A minibinder against a Bacillaceae sigma-70 factor

The starting design was a 64-residue, three-helix minibinder stretched across a Bacillaceae RNA polymerase sigma-70 factor, a protein that directs the polymerase to promoters.

Target: MEEKKVRRAKKGDDKAFQELIEEEKNKLYRMAYIYVKNEDDALDIVQDTIYKAFISIKKLKEPRYFSTWLTRILIHSALDYMKKKNKVVPFEDMGDFPNSQHIRVEDELDLGEAIERLDPHYKTAIILRYYHDLPIKEIAALLKCPQGTVKTRIHRAIQQLKTDLERGESDERFI

Starting binder: MRRRDLEGLSIEEAIRKYLAYRFGLPSPAAEYVARTSPAELIREKEEWLAARARGEGRPPPRYR

This is the structural model for those sequences.
């Protein structure tokens, strides 16, 4: 059923394409948000993904892989977005409440905060491994890098998270 | 998610739990995607690309 719909979309049936995306778009938003943790940026990535899928669906060779193919487009869009954001020095102009007049002891680091502090390559690897449940071989193929690189990124991500969570407990500072 | 919420879980189990859990929450943009047709989402992207090609600014998100 889905394969027939994909074949129609490849032939220019825009209604078929819209039905396919209708089934995927909420998942696409959730995926985008994992990478960027910003509603506006996540929406941009979703729209970018759907647009790129629309103009390139004729290039999809195997209709049964539509969902995987669409996910790959989203991942690349998100990675490009994160790369540009990390290179640009943001100018900040407000939103500061500097009230730290007395000592603060931070004893509970949020796993989410620790994940957000990861190098983008490490964060990507753990999302692909633990959210998408992809085996190392598929992650390597998707990222176009050696399997050993994927394994190292996952290992380093895990070690960094362990350190950050332990450090928040044992490496407190007095002011 | 606090470190206390991770007790009894390996770090890998905690990562899976966090990633799976984070995205059941409602948000204005998620609602906008849910109710907006793919054709309209594409049209908005096309308008963005055209405006950018002319050097124009980006309009505010429509989900507000």
């Amino acid at each position: 059923m889905e394969e027939k719909k994909v074949r129609r979309a490849k032939k220019g049936d825009d209604k078929a394409f819209q039905e396919l995306i209708e089934e995927e778009k909420n998942k696409l938003y959730r995926m985008a948000y994992i990478y960027v943790k910003n509603e506006d940026d996540a929406l941009d990535i979703v729209q970018d993904t759907i647009y790129k899928a629309f103009i390139s669906i004729k290039k999809l060779k195997e209709p049964r892989y539509f969902s995987t193919w669409l996910t790959r487009i989203l991942i690349h869009s998100a990675l490009d977005y994160m790369k540009k954001k990390n290179k640009v020095v943001p100018f900040e102009d407000m939103g500061d409440f500097p009230n730290s007049q007395h000592i603060r002891v931070e004893d509970e680091l949020d796993l989410g905060e620790a994940i957000e502090r990861l190098d983008p390559h490490y964060k990507t690897a753990i999302i692909l491994r633990y959210y998408h449940d992809l085996p190392i071989k598929e992650i390597a193929a998707l990222l176009k890098c050696p399997q050993g690189t994927v394994k190292t990124r996952i290992h380093r991500a895990i070690q960094q998270l362990k350190t950050d969570l332990e450090r928040g407990e044992s490496d407190e500072r007095f002011i | 998610m606090r470190r206390r919420d991770l007790e009894g879980l390996s770090i890998e189990e905690a990562i899976r739990k966090y990633l799976a859990y984070r995205f059941g929450l409602p948000s204005p943009a998620a609602e906008y995607v849910a109710r907006t047709s793919p054709a309209e989402l594409i049209r908005e992207k096309e308008e963005w690309l055209a405006a950018r090609a002319r050097g124009e600014g980006r309009p505010p998100p429509r989900y507000r």

The binder's first helix laid I11, I15, Y18, L19 and F23 along a largely hydrophobic target surface that included I34, I115, Y130, Y131 and I158. Its second helix sat on target K25 and Y29, its third crossed Q47, I50 and Y51, and its tail reached the acidic D40 and D44. All structures and binding effects described here were computed, and none was measured.

After Y18M+K45Y+P61R+Y63W, the predicted affinity was higher. Binder M18 added packing on target L111, while Y45 exchanged a salt bridge to target D48 for a hydrogen bond. R61 paired with target D44 and hydrogen-bonded to Q47, and W63 added packing on target E39. Arginine plausibly suited this acidic patch, though no single swap could be credited. All four were carried forward.

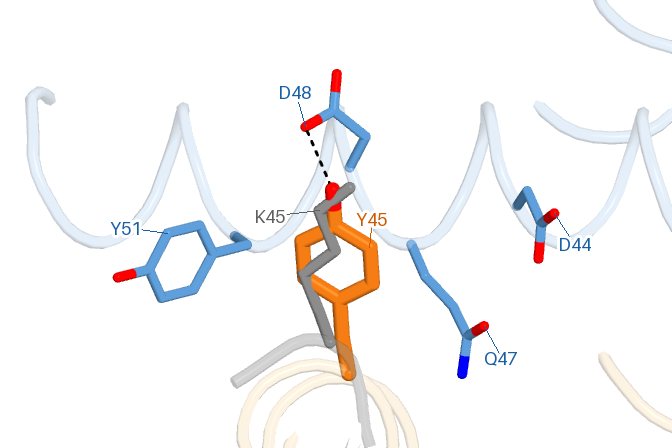
Binder K45Y beside target D44, Q47, D48 and Y51, with the old side chain gray, the new one orange and target residues blue. Each close-up shows one of several predicted models, with close polar atoms joined by dashes; the discussion ignores those that don't recur across predictions.

For A29G+E46D, the computed result was a loss in binding against the best design so far. Binder G29 made a backbone hydrogen bond to target E39 but gave up alanine's packing there and on Y29, and the shorter D46 hardly reached target Y51. Thinner packing and a helix-loosening glycine were likely costs.

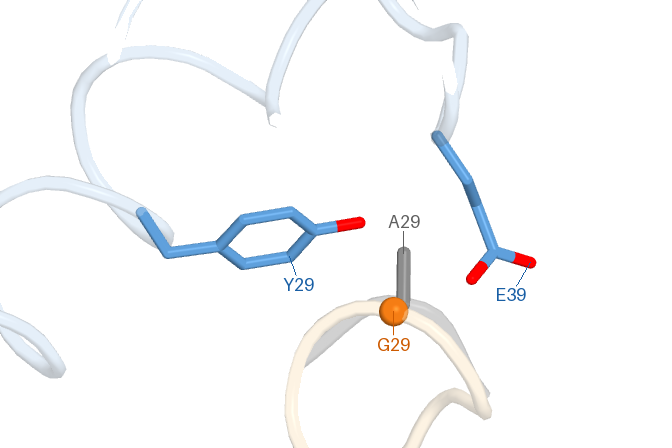
Binder A29G beside target Y29 and E39.

The P38F+A39P variant was predicted to be a much weaker binder. The new phenylalanine reached target F17, I50 and F54, and the proline packed on target Q18, but binder L41 and I42 lost their packing on Q47 and F54, respectively. The start of the third helix may have been reseated unfavorably.

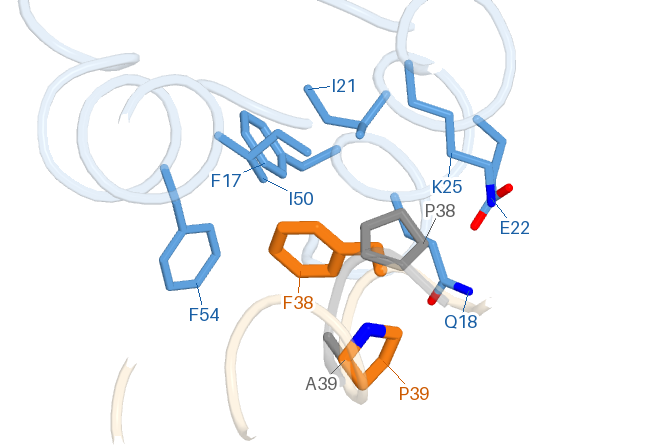
Binder P38F+A39P beside target F17, Q18, I21, I50 and F54.

A30I+T36D made modelled binding weaker. Binder I30 spread onto target K25, N26 and V46, and position 36 moved its backbone hydrogen bond from K25 to target Q18. Binder F23, S27 and Y32 each lost a contact, suggesting that the local gains came at their neighbors' expense.

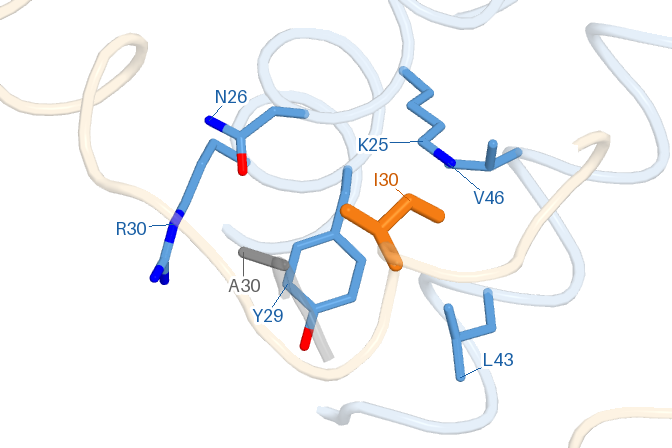
Binder A30I beside target K25, N26, Y29 and V46.

Following L19M+F23D+L25Q+A29H, the predicted complex was about equally stable. Binder D23 traded packing on target M31 and I34 for a salt bridge to R30 and a hydrogen bond to Y131. M19 lost target Y130 and Q25 lost R30, while H29 hydrogen-bonded to target E39 and D40. Polar gains apparently balanced the losses, and the swaps were not kept.

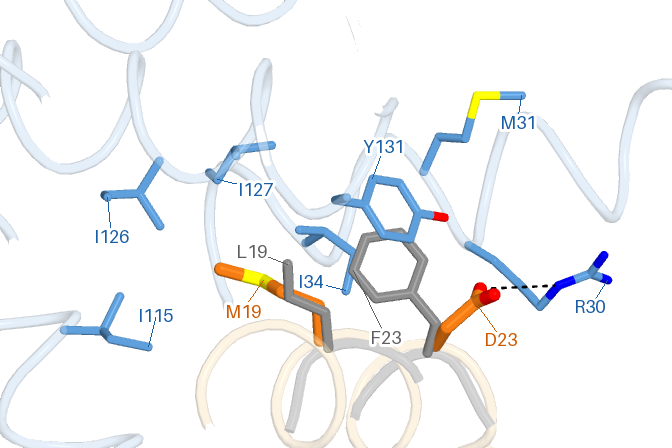
Binder F23D and L19M beside target R30, M31, I34, I127 and Y131.

After V33Q+S37Q, the predicted affinity was far lower. Binder V33 had packed on target K25 and Y29, whereas S37 had only grazed the surface. Replacing the compact valine with a long polar side chain was the likelier problem, but the variant could not be placed reliably, leaving no contacts to confirm this.

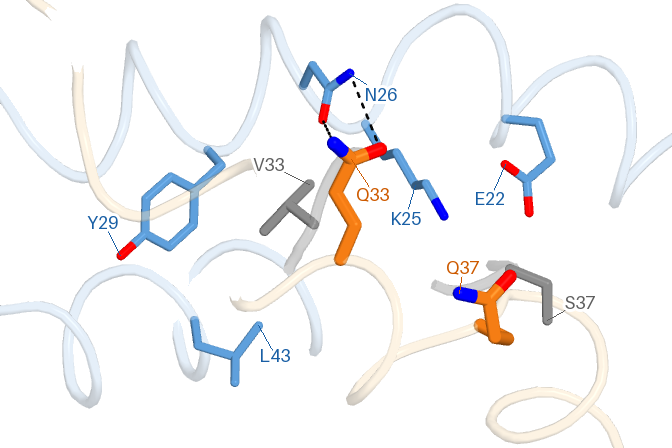
Binder V33Q+S37Q near target E22, K25 and Y29.

For R22L, the computed result was a gain in binding, and the swap was kept. The arginine had formed salt bridges with target D110 and E116 but also lay near the positive K37. Leucine gave up the bridges and packed on target I34. Relieving repulsion and adding hydrophobic contact presumably outweighed the lost charge pairs.

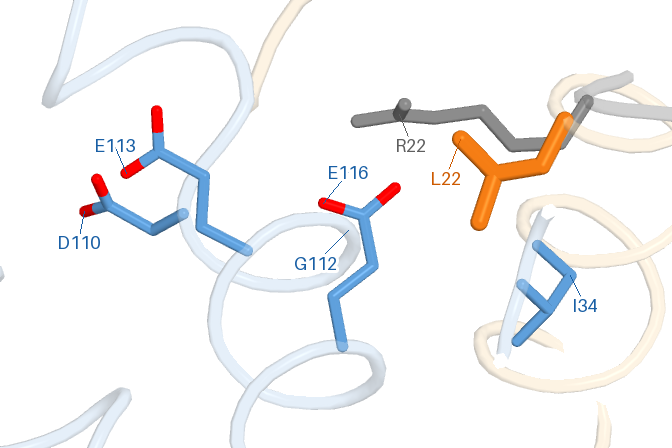
Binder R22L beside target I34, D110, G112 and E116.

The W63F variant was predicted to bind about as well as the best design so far. Phenylalanine packed on target E39 and L43 just as tryptophan had, so the smaller ring seemed sufficient. W63 stayed.

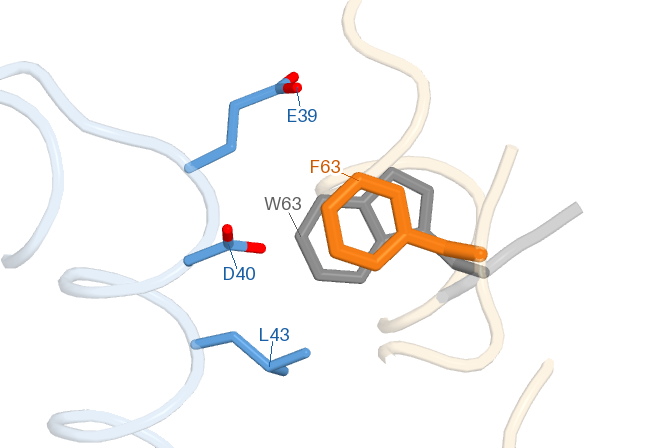
Binder W63F beside target E39, D40 and L43.

M18Q+L25P+A39L+Y45H made modelled binding weaker. Binder Q18 kept methionine's partners but put a polar amide against target L111 and I115, and H45 lacked tyrosine's hydrogen bond to target D48. Binder P25 and the unchanged F23 both lost backbone hydrogen bonds to target R30. These costs probably exceeded what L39 gained on target F54.

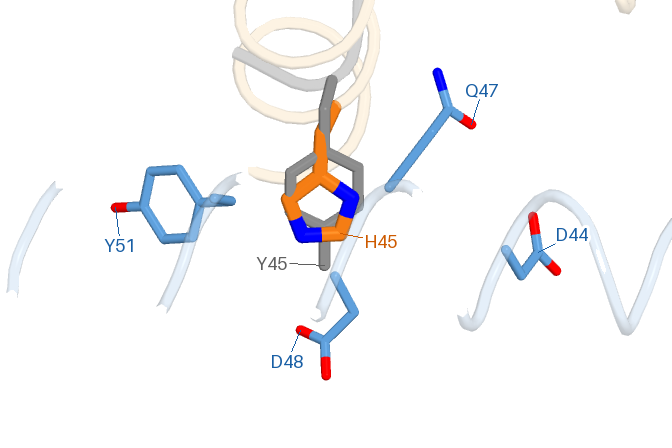
Binder Y45H beside target D44, Q47, D48 and Y51.

Following A20Q+G24S+A39E+W63F, the predicted complex was about as stable as before. Binder Q20 added packing on target Y131, S24 still only brushed R30, and positions 39 and 63 kept their contacts. With so little changed at the interface, parity made sense, and none was retained.

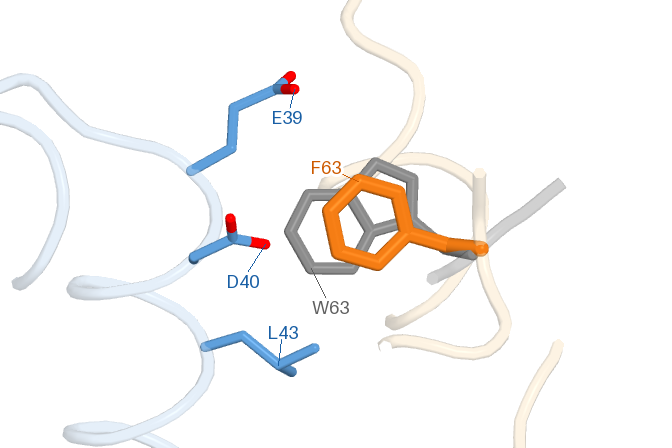
Binder W63F, in the four-swap variant, beside target E39, D40 and L43.

After E12Q+E44D, the predicted affinity was about the same. Binder Q12 stayed on target Y130 but left I158, and the shorter aspartate at binder position 44 still hydrogen-bonded to target Q47. Both conservative swaps seemed tolerated, though neither was adopted.

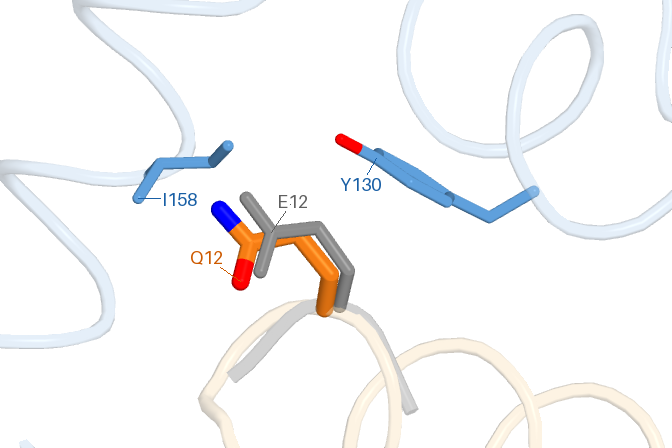
Binder E12Q beside target Y130 and I158.

For I11M+G24K, the computed result was near parity in binding, so the design stayed unchanged. Binder M11 extended its packing beyond target I158 and K162 to L161 and L165, while K24 remained marginal to R30. The wider contact brought no evident benefit.

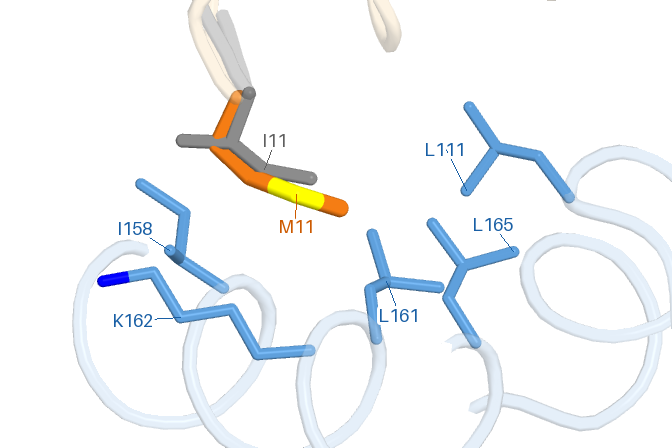
Binder I11M beside target I158, L161, K162 and L165.

The I15V+R62H variant was predicted to be little different in binding and was not kept. The smaller binder V15 held target Y130 but lost L161, and position 62 had no stable contact with either side chain. The L161 contact appeared dispensable here.

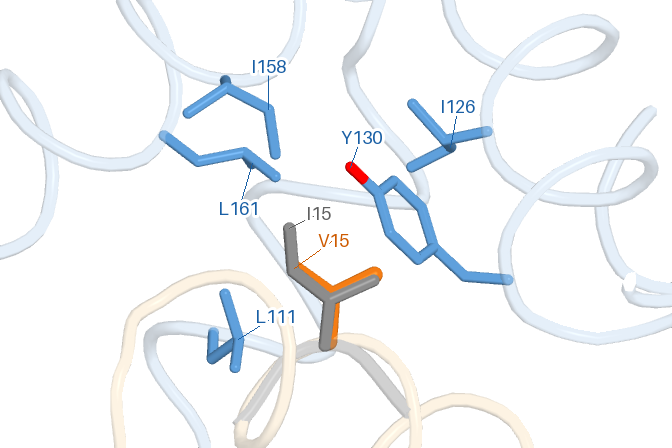
Binder I15V beside target I126, Y130 and L161.

R3L+M18F+P28E+A29I made modelled binding weaker. Binder L3 packed on target L165 and E169, F18 kept methionine's partners, and I29 added L43. E28 lost proline's slight touch on target E39, and would have brought a like charge near it. Binder L19 also came off target I115 and I127, and F23 lost its hydrogen bond to R30, so the bulkier residues may have unsettled the first helix.

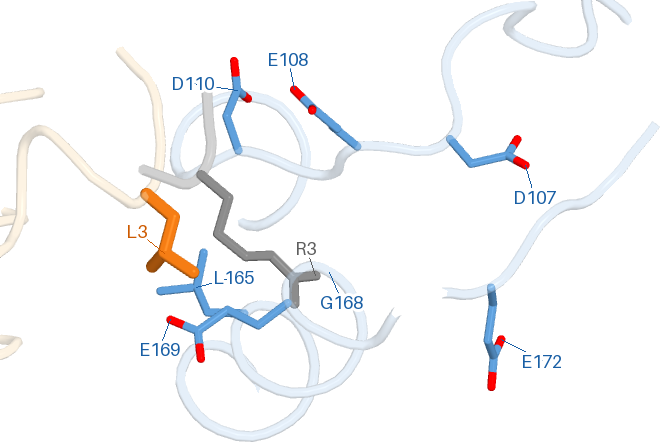
Binder R3L beside target D107, E108, L165, E169 and E172.

Following E12L+M18Y+G24E+V33Q, the predicted complex was much less stable, and the binder shifted on the target. Binder L12 kept its partners, but Y18 lost target L111 and E24 made no lasting contact. Q33 left target K25 and Y29 to hydrogen-bond with E22, while I11 and L19 lost hydrophobic contacts. This second large drop involving V33Q strengthened the suspicion against it without isolating it.

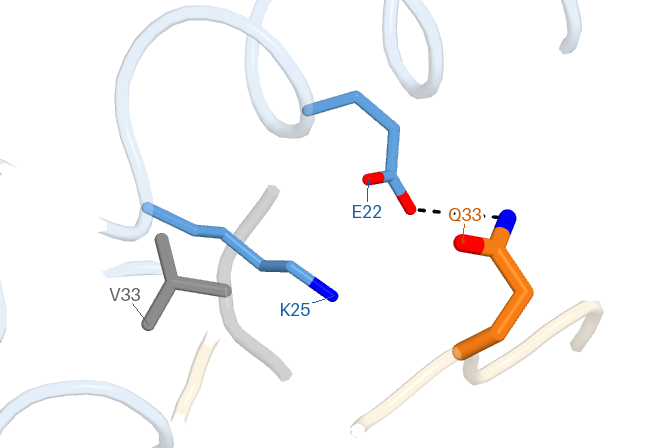
Binder V33Q near target E22 and K25, with the old binder laid onto the new pose.

After W48K+A51R, the predicted affinity was higher, and both swaps were carried forward. Binder W48 had made no consistent contact, whereas K48 formed a salt bridge with target D44 and hydrogen-bonded to Q47. R51 stayed clear of the target, but binder R58 gained packing on D40 and a salt bridge with D41. Added positive charge facing this acidic stretch was the likely explanation, though the swaps were not tested separately.

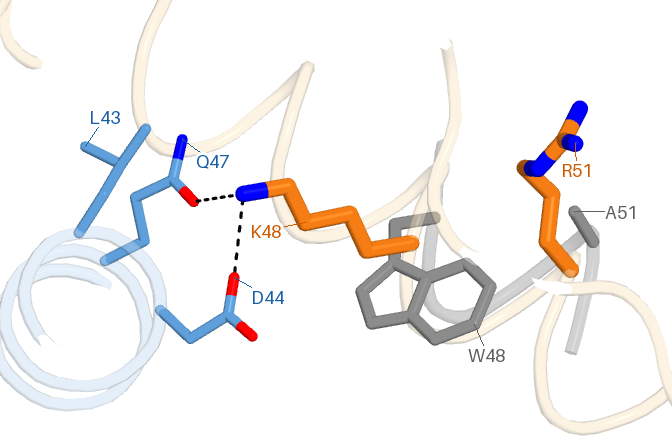
Binder W48K+A51R with target L43, D44 and Q47.

For P38F alone, the computed result was roughly unchanged binding, and proline stayed. The ring gained target F17, I50 and F54 but gave up I21 and E22, apparently an even exchange. Although the background had since changed, this pointed to A39P, or the pairing, as the source of the earlier large loss.

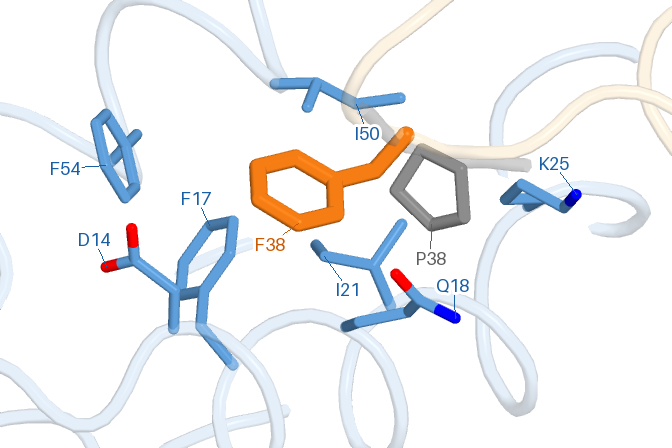
Binder P38F beside target F17, Q18, I21, I50 and F54.

The best design overall carried Y18M+R22L+K45Y+W48K+A51R+P61R+Y63W. It had a confidently modelled interface and was predicted to bind far better than the start.

Final binder: MRRRDLEGLSIEEAIRKMLAYLFGLPSPAAEYVARTSPAELIREYEEKLARRARGEGRPPRRWR

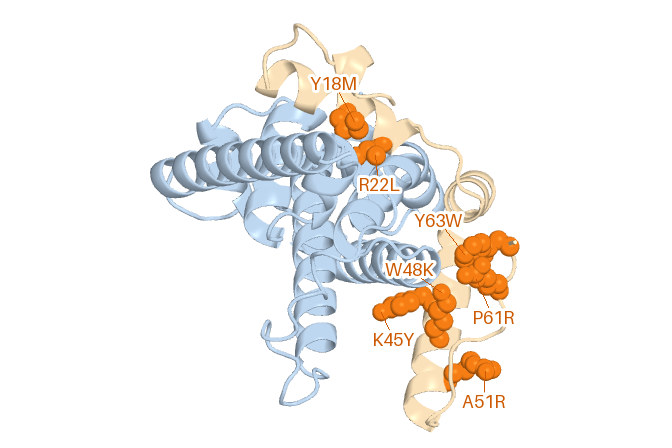
The final complex, with the target pale blue, the binder pale orange and side chains that differ from the start as orange spheres.

The predictions favored a largely hydrophobic first helix, with binder I11, I15, M18, L19 and F23 covering the target surface around L111, I115, Y130, Y131 and I158. Leucine suited position 22 better than arginine, although its contact with I34 was no longer evident in the final model. Polar replacement of F23 was tolerated in a variant that gained compensating polar bonds. In the middle, the predictions favored compact binder residues, A30 and V33, against target K25 and Y29. Further along, binder I42 and Y45 packed on target Y51, an aromatic residue at 63 covered L43, and positive K48, R58 and R61 met the acidic D40, D41 and D44.

The swaps to avoid, each implicated only in combination, were glutamine at binder position 33 and proline at 39, and less strongly glycine at 29 and added bulk at 30. Extra packing alone often brought no predicted gain, so the better bet was to match the target's local charge while leaving the existing helix contacts undisturbed.